Student: The target is the phosphocarrier protein HPr from Bacillota: MIEKTVKIENELGLHARPAALFVRECSKYKSEIYLKKNDFQINAKSIMGIMAMGISEGDEVEIIVDGPDEERAMSEIVKVLEEL

The starting antibody Fv, numbered sequentially along each chain, is: VH: EVQLQESGPSLVKPSQTLSLTCSVTGDSVTSGAWSWIRKFPGNKLEYMGYIDDKGSSKYHPSLKSRISITRDTSKNQHYLQLSSVTTEDTATYYCANGSLKYWGEGTLVTVSA VL: DIVLTQSPATLSVTPGDSVSLSCRASQSVLKQLHWYQQKSHESPRLLIKYASKRESGIPSRFSGSGSGTDFTLSINSVETEDFGMYFCQQAVVPLYTFGGGTKLEIK

Folding the sequences together gives this model.
């Protein structure tokens, strides 16, 4: 299990198209992937959960990845977050 | 280590506003989210809403016209207000943290004439 | 609007029995499901988080399983202190919902 905190710099945050792109990337990996903001932790493979979390530009979120491909998954999903 | 304690009146008349205070110790109200939950007679639990670390609140749709959750960061407290109460609002009211790991002791509020 | 249906509503057992409590979700919640115990005049106590992860301090006789829509809380060899209400809670979206509860009572 690995954890990393990132700042959301995309001006739309994780809403609409950015959320869909992020969920699609997370869904490529076997690892369990979660986002945590405040005390809320949601499954990063759930578009419903991501949209409900209300992640905006400037928010800091913790990414939690646990599984057989966790290193690659963390590296790639961080890149996706930075490139949105 | 986080401790929460509800306070407020135990009896409220119909049509009045129910006002409850949650006092938080062991953590700051600005470091996370804080929730209100109630348990009706018959053991039904209802998540009422929360206030986040930025002071923004979200509410259960069935309560949205009547509920307000606010905070006072200097007192390290958050508050529940429920307006226009009826006997159907009789319940034990709990405050909790955002993940629902830490709960207050609960306070029974009876709505009766 | 995620509805959680718990069954049975009441489960009457003798101390030492092993039991399973069911929670069924109206749509997939993946593994985002928590279990709580609530005894009379007490606040809810978190037992199991994320379907199967036992909370710190919870006895090993409690275990959880499932994913998607079907979840089970198991208690191996029920003790007298275990009698009370058990609730499941979906943790997918912040406006959470709870199941109707299962009452575990002495036969």
């Amino acid at each position: 299990m690995i954890e990393k905190t990132v700042k959301i710099e995309n001006e739309l945050g994780l809403h609409a198209r950015p959320a869909a792109l992020f969920v699609r990337e997370c869904s490529k990996y076997k690892s369990e992937i979660y986002l945590k903001k405040n005390d809320f932790q949601i499954n990063a493979k759930s578009i419903m959960g991501i949209m409900a979390m209300g992640i905006s530009e400037g928010d800091e979120v913790e990414i939690i990845v646990d599984g057989p491909d966790e290193e690659r998954a963390m590296s790639e999903i961080v890149k996706v977050l930075e490139e949105l | 280590e986080v401790q929460l304690q509800e306070s407020g009146p135990s009896l409220v008349k119909p049509s009045q506003t129910l006002s409850l205070t949650c006092s938080v110790t062991g953590d700051s109200v600005t470091s996370g989210a804080w929730s209100w939950i109630r348990k009706f007679p018959g053991n039904k639990l209802e998540y009422m809403g929360y206030i986040d670390d930025k002071g923004s609140s979200k509410y259960h749709p069935s309560l949205k016209s009547r509920i307000s959750i606010t905070r006072d960061t200097s007192k390290n407290q958050h508050y529940l207000q429920l307006s226009s109460v009826t006997t159907e609002d009789t319940a034990t009211y709990y405050c909790a943290n955002g993940s629902l790991k830490y709960w207050g002791e609960g306070t029974l509020v009876t709505v009766s004439a | 609007d995620i509805v959680l249906t718990q069954s049975p509503a009441t489960l009457s057992v003798t101390p030492g029995d092993s039991v399973s409590l069911s929670c069924r979700a109206s749509q997939s919640v993946l593994k985002q499901l928590h279990w709580y115990q609530q005894k009379s005049h007490e606040s809810p106590r978190l037992l199991i988080k994320y379907a199967s992860k036992r909370e710190s301090g919870i006895p090993s006789r409690f275990s959880g399983s499932g994913s998607g829509t079907d979840f089970t809380l198991s208690i191996n060899s029920v003790e007298t202190e275990d009698f009370g209400m058990y609730f499941c809670q979906q943790a997918v979206v912040p406006l959470y919902t709870f199941g109707g509860g299962t009452k575990l009572e002495i036969k």

Tutor: Every structure and change in binding here is a computed prediction, not a measurement.

Student: Could VL Pro94Leu cost the binder some of its grip on the target?

Tutor: Yes, the predicted grip loosens. VL Pro94, in CDR-L3, rests against target Phe40 and Ala52. With leucine, the binder cannot be placed reliably, so there are no new contacts to explain the loss. The starting design remains our baseline.

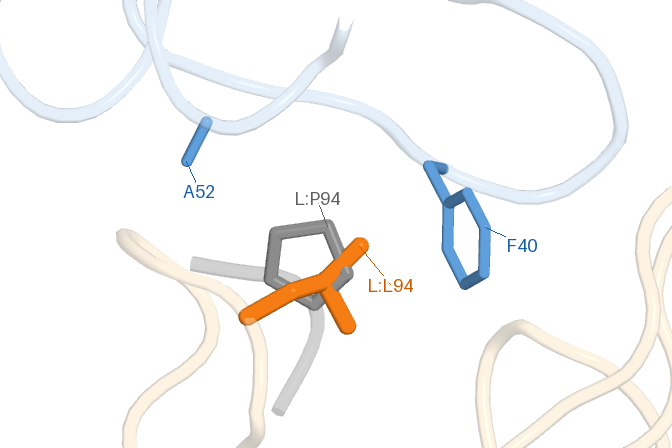
VL Pro94Leu is overlaid on the earlier pose near target Phe40 and Ala52, with the old side chain gray, the new one orange and target residues blue. Dashes in these pictures mark polar contacts in a single prediction; a bond that most other predictions lack is treated as absent in the text.

Student: Would VL Tyr50Lys hurt the binder's grip?

Tutor: Yes, it is expected to weaken binding greatly. This CDR-L2 tyrosine lies against target Gln41, and the lysine candidate has no trustworthy pose. A flexible, charged chain may be a poor substitute for the flat ring. Tyrosine stays.

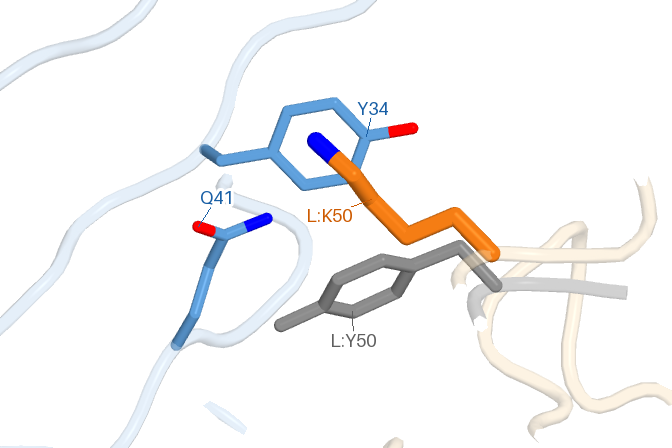
VL Tyr50Lys is shown with target Tyr34 and Gln41.

Student: Would I regret ordering VH Gly32Ile, VL Pro94Leu and VL Tyr96Phe together?

Tutor: No, predicted binding improves greatly, and this becomes the baseline. In CDR-H1, VH Ile32 settles against target Asn38 and Asp39, which glycine only grazes, and the VH Ala33 backbone switches its hydrogen bonding from target Asp39 to Asn38. VL Phe96 keeps target Phe40 and adds Ile42, while VL Leu94 holds Phe40 but gives up Ala52. VL Lys31 also loses its salt bridge to target Glu32.

Fuller packing plausibly outweighs the losses, but no single replacement can take the credit.

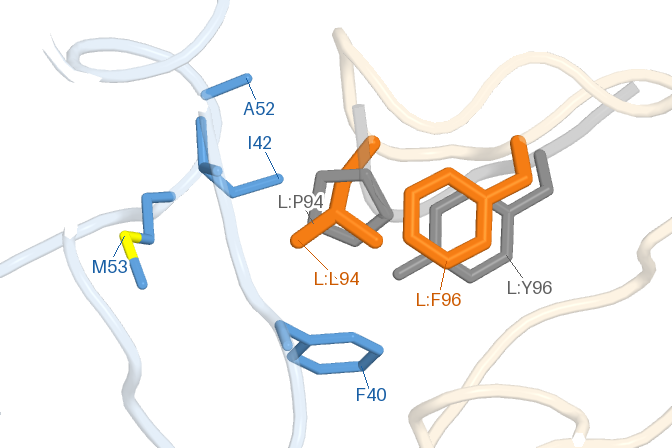
VL Pro94Leu and Tyr96Phe are shown with target Phe40, Ile42, Ala52 and Met53.

Student: Does the VL Phe96Ile candidate bind more tightly than this baseline?

Tutor: No, modelled binding is far weaker. Phenylalanine touches target Phe40 and Ile42, whereas isoleucine makes no lasting contact, and VL Val93 loses target Met48 too. Being hydrophobic seems insufficient without the ring's reach and shape. Phenylalanine stays.

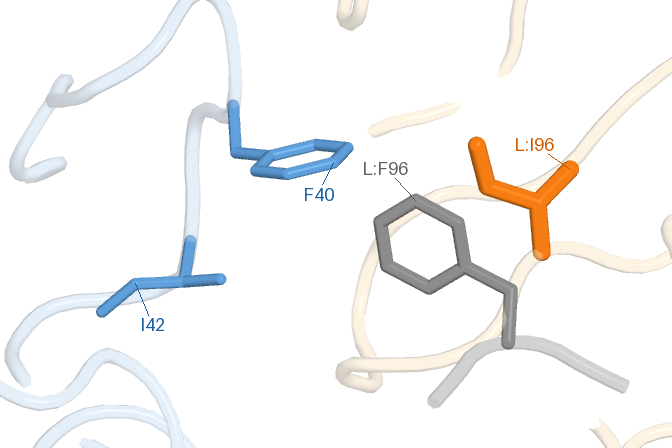
VL Phe96Ile is shown with target Phe40 and Ile42.

Student: Would VH Tyr50His, VH Lys58His and VL Tyr50Gln together leave it binding any differently?

Tutor: Yes, more weakly in the prediction. In CDR-H2, VH His50 keeps the contact with target Phe40 and adds a hydrogen bond to the Ala52 backbone, and VH His58 leans on target Ala52, which lysine only brushes. However, VL Gln50 hardly reaches target Gln41, losing tyrosine's packing and hydrogen bond. The binder also shifts, and VH Ala33 lets go of target Asn38. The blame cannot be assigned among these replacements, and none is kept.

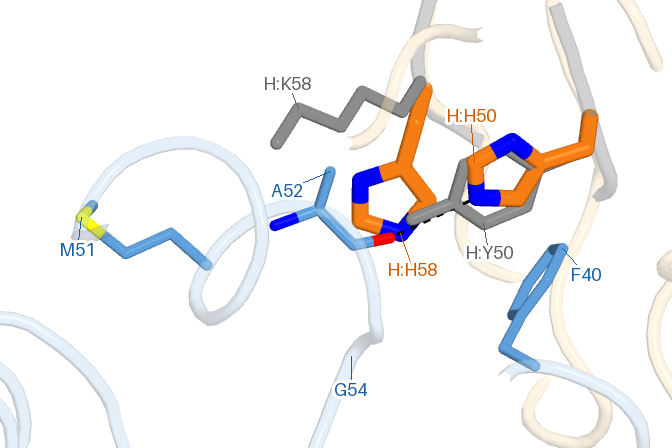
VH Tyr50His and Lys58His are shown near target Phe40, Met51, Ala52 and Gly54, with the old binder overlaid on the new pose.

Student: How would you characterise the binding outcome of VL Val93Pro?

Tutor: Predicted binding is impaired. This CDR-L3 valine sits against target Met48, while proline finds no stable partner. Gains elsewhere, including the salt bridge from VL Lys31 to target Glu32, apparently fail to compensate for the lost hydrophobic contact. Valine stays.

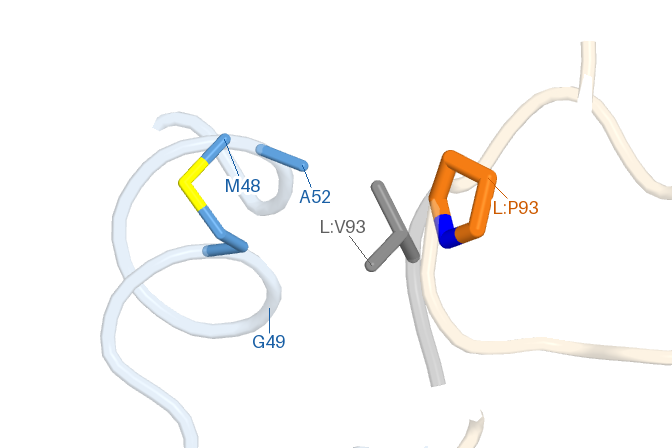
VL Val93Pro is shown with target Met48, Gly49 and Ala52.

Student: Could VH Ile32Tyr cost the binder some grip?

Tutor: No, the computed grip tightens, and tyrosine joins the baseline. Isoleucine touches target Asn38 and Asp39, while tyrosine concentrates on Asp39. The backbones of VH Ala33 and Asp53 release target Asn38, those of VH Ala33 and Gly98 hydrogen-bond to target Asp39, and VH Asp52 forms a salt bridge with target Lys37. The ring may help seat the target's loop where backbone NH groups can satisfy its carboxylate.

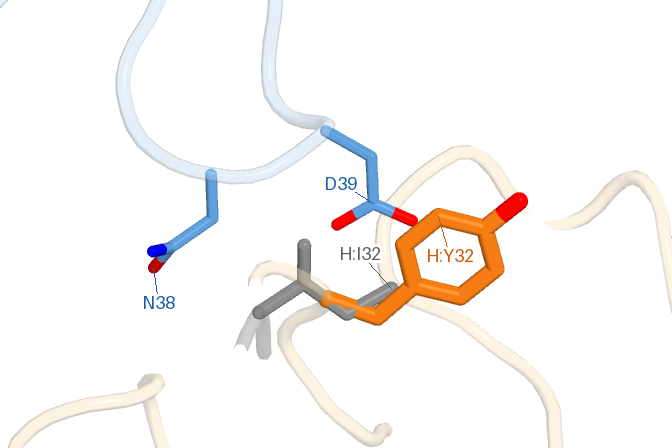
VH Ile32Tyr is shown with target Asn38 and Asp39.

Student: Would VL Val92Asp hurt its hold on the target?

Tutor: Yes, predicted binding drops sharply. Valine only skims target Ile42, Ser46 and Gly49, and aspartate only skims Ile42 and Asn43. Despite some new contacts elsewhere, VL Val93 loses target Met48 and VH Asp52 loses its salt bridge. A charge beside a hydrophobic patch may be costly, though such faint contacts hardly explain so large a drop. Valine stays.

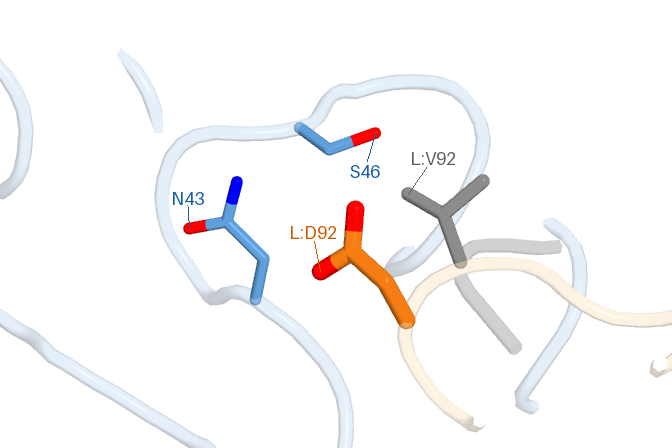
VL Val92Asp is shown with target Asn43 and Ser46.

Student: Is VL Gln32Glu something I'd regret ordering?

Tutor: No, it improves modelled binding and is carried forward. This CDR-L1 glutamine hydrogen-bonds to the backbone of target Gln41 and touches Asn43. Glutamate instead packs against and hydrogen-bonds with both target Tyr34 and Asn43, and VL Tyr50 gains contact with that same Tyr34. A carboxylate accepts hydrogen bonds at either oxygen, which probably suits the hydroxyl and amide donors here.

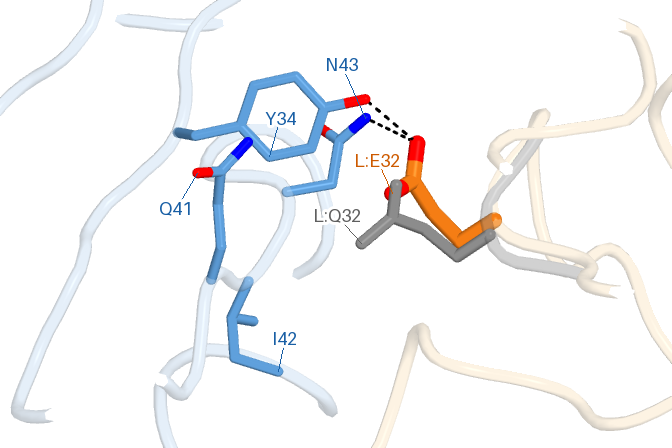
VL Gln32Glu is shown with target Tyr34, Gln41, Ile42 and Asn43.

Student: Does the VL Leu94Pro candidate bind more tightly than the baseline?

Tutor: No, binding is predicted to be weaker, so leucine stays. Proline trades leucine's contact with target Phe40 for Ile42, and VL Phe96 loses its own contact with Ile42. Yet proline beats leucine in the starting design. The preference seems to depend on the surrounding residues, perhaps on whether VL position 96 is tyrosine or phenylalanine.

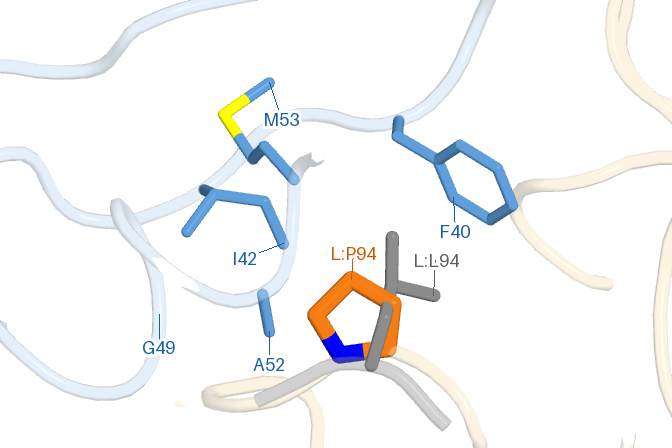
VL Leu94Pro is shown with target Phe40, Ile42, Gly49, Ala52 and Met53.

Student: Would combining VH Tyr32Arg, VL Ala91Ile and VL Val92Ala change binding?

Tutor: Yes, it is expected to be much weaker. VH Arg32 keeps the packing against target Asp39 and adds a salt bridge, while VL positions 91 and 92 remain on the fringe near target Ile42. Backbone hydrogen bonds disappear from VH Ser31 to target Asn38, and from VH Ala33 and Ser99 to target Asp39. The salt bridge may not repay that disruption, though the VL replacements could also be responsible. The baseline stands.

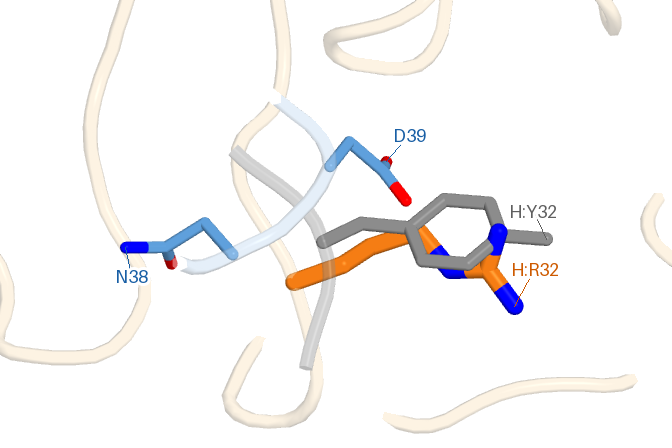
VH Tyr32Arg is shown with target Asn38 and Asp39.

Student: Characterise the binding outcome of VH Asn97Glu.

Tutor: Computed binding is severely impaired. This CDR-H3 asparagine hydrogen-bonds to target Asp39. Glutamate would remove a donor and bring like charges together, but that explanation is an inference, since the candidate has no dependable pose. Asparagine stays.

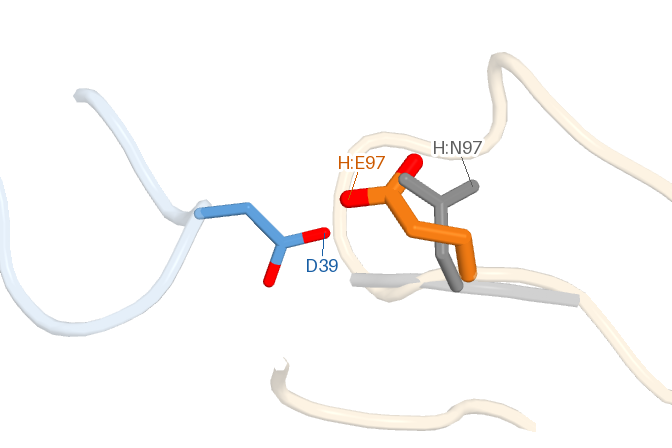
VH Asn97Glu is overlaid on the earlier pose beside target Asp39.

Student: Could VL Val93Ile loosen the grip?

Tutor: No, the predicted grip stays about as before. Isoleucine meets target Met48 just as valine does, suggesting that either branched hydrophobic side chain serves. A new hydrogen bond from VL Lys31 to target Tyr34 brings no clear advantage, and the baseline keeps valine.

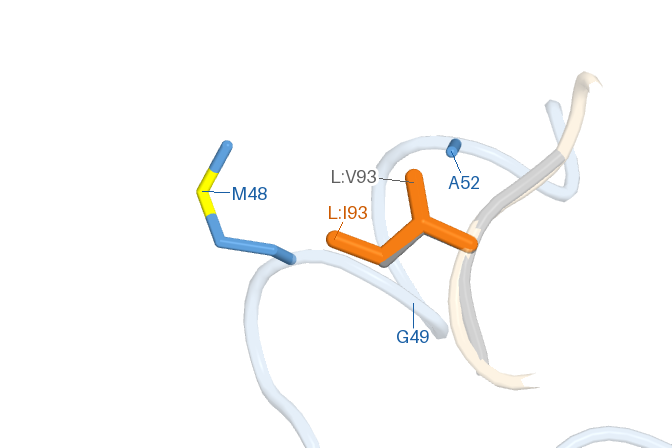
VL Val93Ile is shown with target Met48, Gly49 and Ala52.

Student: Would VL Glu32Gln, Val92His and Leu94Pro together hurt binding?

Tutor: Yes, modelled binding weakens greatly. VL His92 gains packing and a hydrogen bond at target Ser46. However, VL Gln32 exchanges target Tyr34 and Asn43 for the Gln41 backbone, VL Pro94 abandons target Phe40, and VL Phe96 loses target Ile42. Glutamine and proline each fare worse in the recent single comparisons, so histidine's own effect is unclear. Nothing is carried forward.

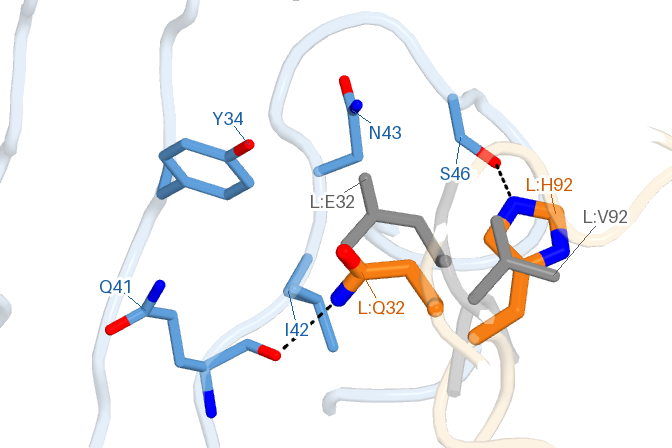
VL Glu32Gln and Val92His are shown with target Tyr34, Gln41, Ile42, Asn43 and Ser46.

Student: Would I regret ordering VH Asp53Asn with VL Val92His and VL Phe96Leu?

Tutor: Probably, as predicted binding gets far worse. In the baseline, VH Asp53 hydrogen-bonds to target Asn38, VL Val92 makes only glancing contact, and VL Phe96 covers target Phe40 and Ile42. The candidate's placement is too uncertain to read contacts from. Losing the ring is a reasonable suspect, given VL Phe96Ile, but it is not isolated here. The baseline stands.

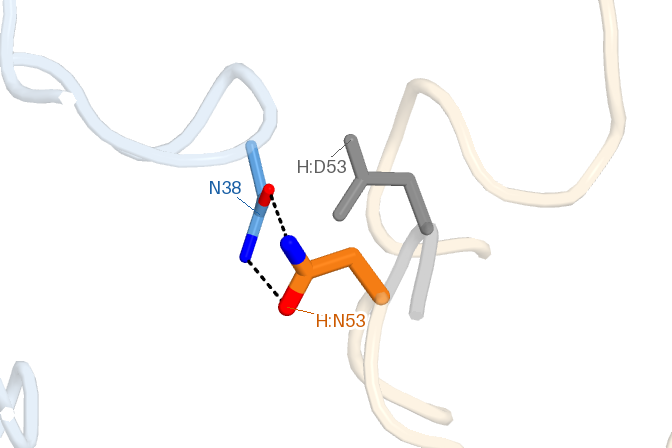
VH Asp53Asn is shown with target Asn38.

Student: Which design comes out best overall?

Tutor: The one carrying VH Gly32Tyr with VL Gln32Glu, Pro94Leu and Tyr96Phe. It is predicted to bind far better than the start, with a confidently modelled interface. Its sequence is: VH: EVQLQESGPSLVKPSQTLSLTCSVTGDSVTSYAWSWIRKFPGNKLEYMGYIDDKGSSKYHPSLKSRISITRDTSKNQHYLQLSSVTTEDTATYYCANGSLKYWGEGTLVTVSA VL: DIVLTQSPATLSVTPGDSVSLSCRASQSVLKELHWYQQKSHESPRLLIKYASKRESGIPSRFSGSGSGTDFTLSINSVETEDFGMYFCQQAVVLLFTFGGGTKLEIK

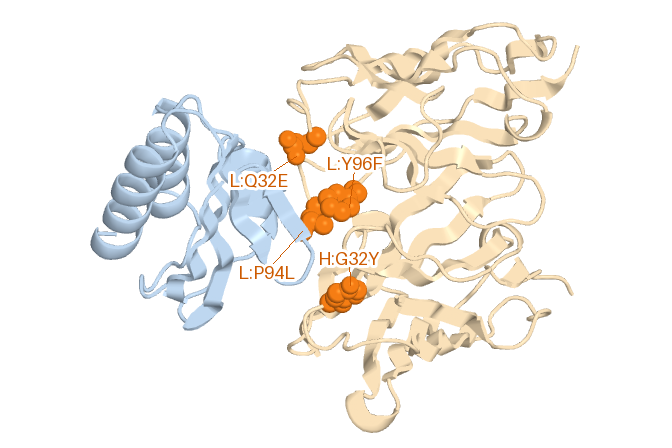
The whole final complex shows the target in pale blue and the binder in pale orange, with side chains that differ from the start as orange spheres.

Student: What does this target want from a binder?

Tutor: The predictions favor hydrogen bonds around the target's Asn38 and Asp39 loop, supplied by VH Asp53, VH Asn97 and the backbones of CDR-H1 and CDR-H3, with tyrosine at VH 32 packed alongside. They favor hydrophobic cover for target Phe40, Ile42 and Met48: phenylalanine at VL 96, leucine at VL 94 in that setting, and valine or isoleucine at VL 93, with VH Tyr50 also against Phe40. For target Tyr34, Gln41 and Asn43, they favor glutamate at VL 32 and tyrosine at VL 50, which combine packing with hydrogen bonding.

They argue against glutamate at VH 97, aspartate at VL 92, proline at VL 93, and removing the rings at VL 50 or 96. They also favor judging each replacement in its current surroundings, because a new contact can come with losses elsewhere.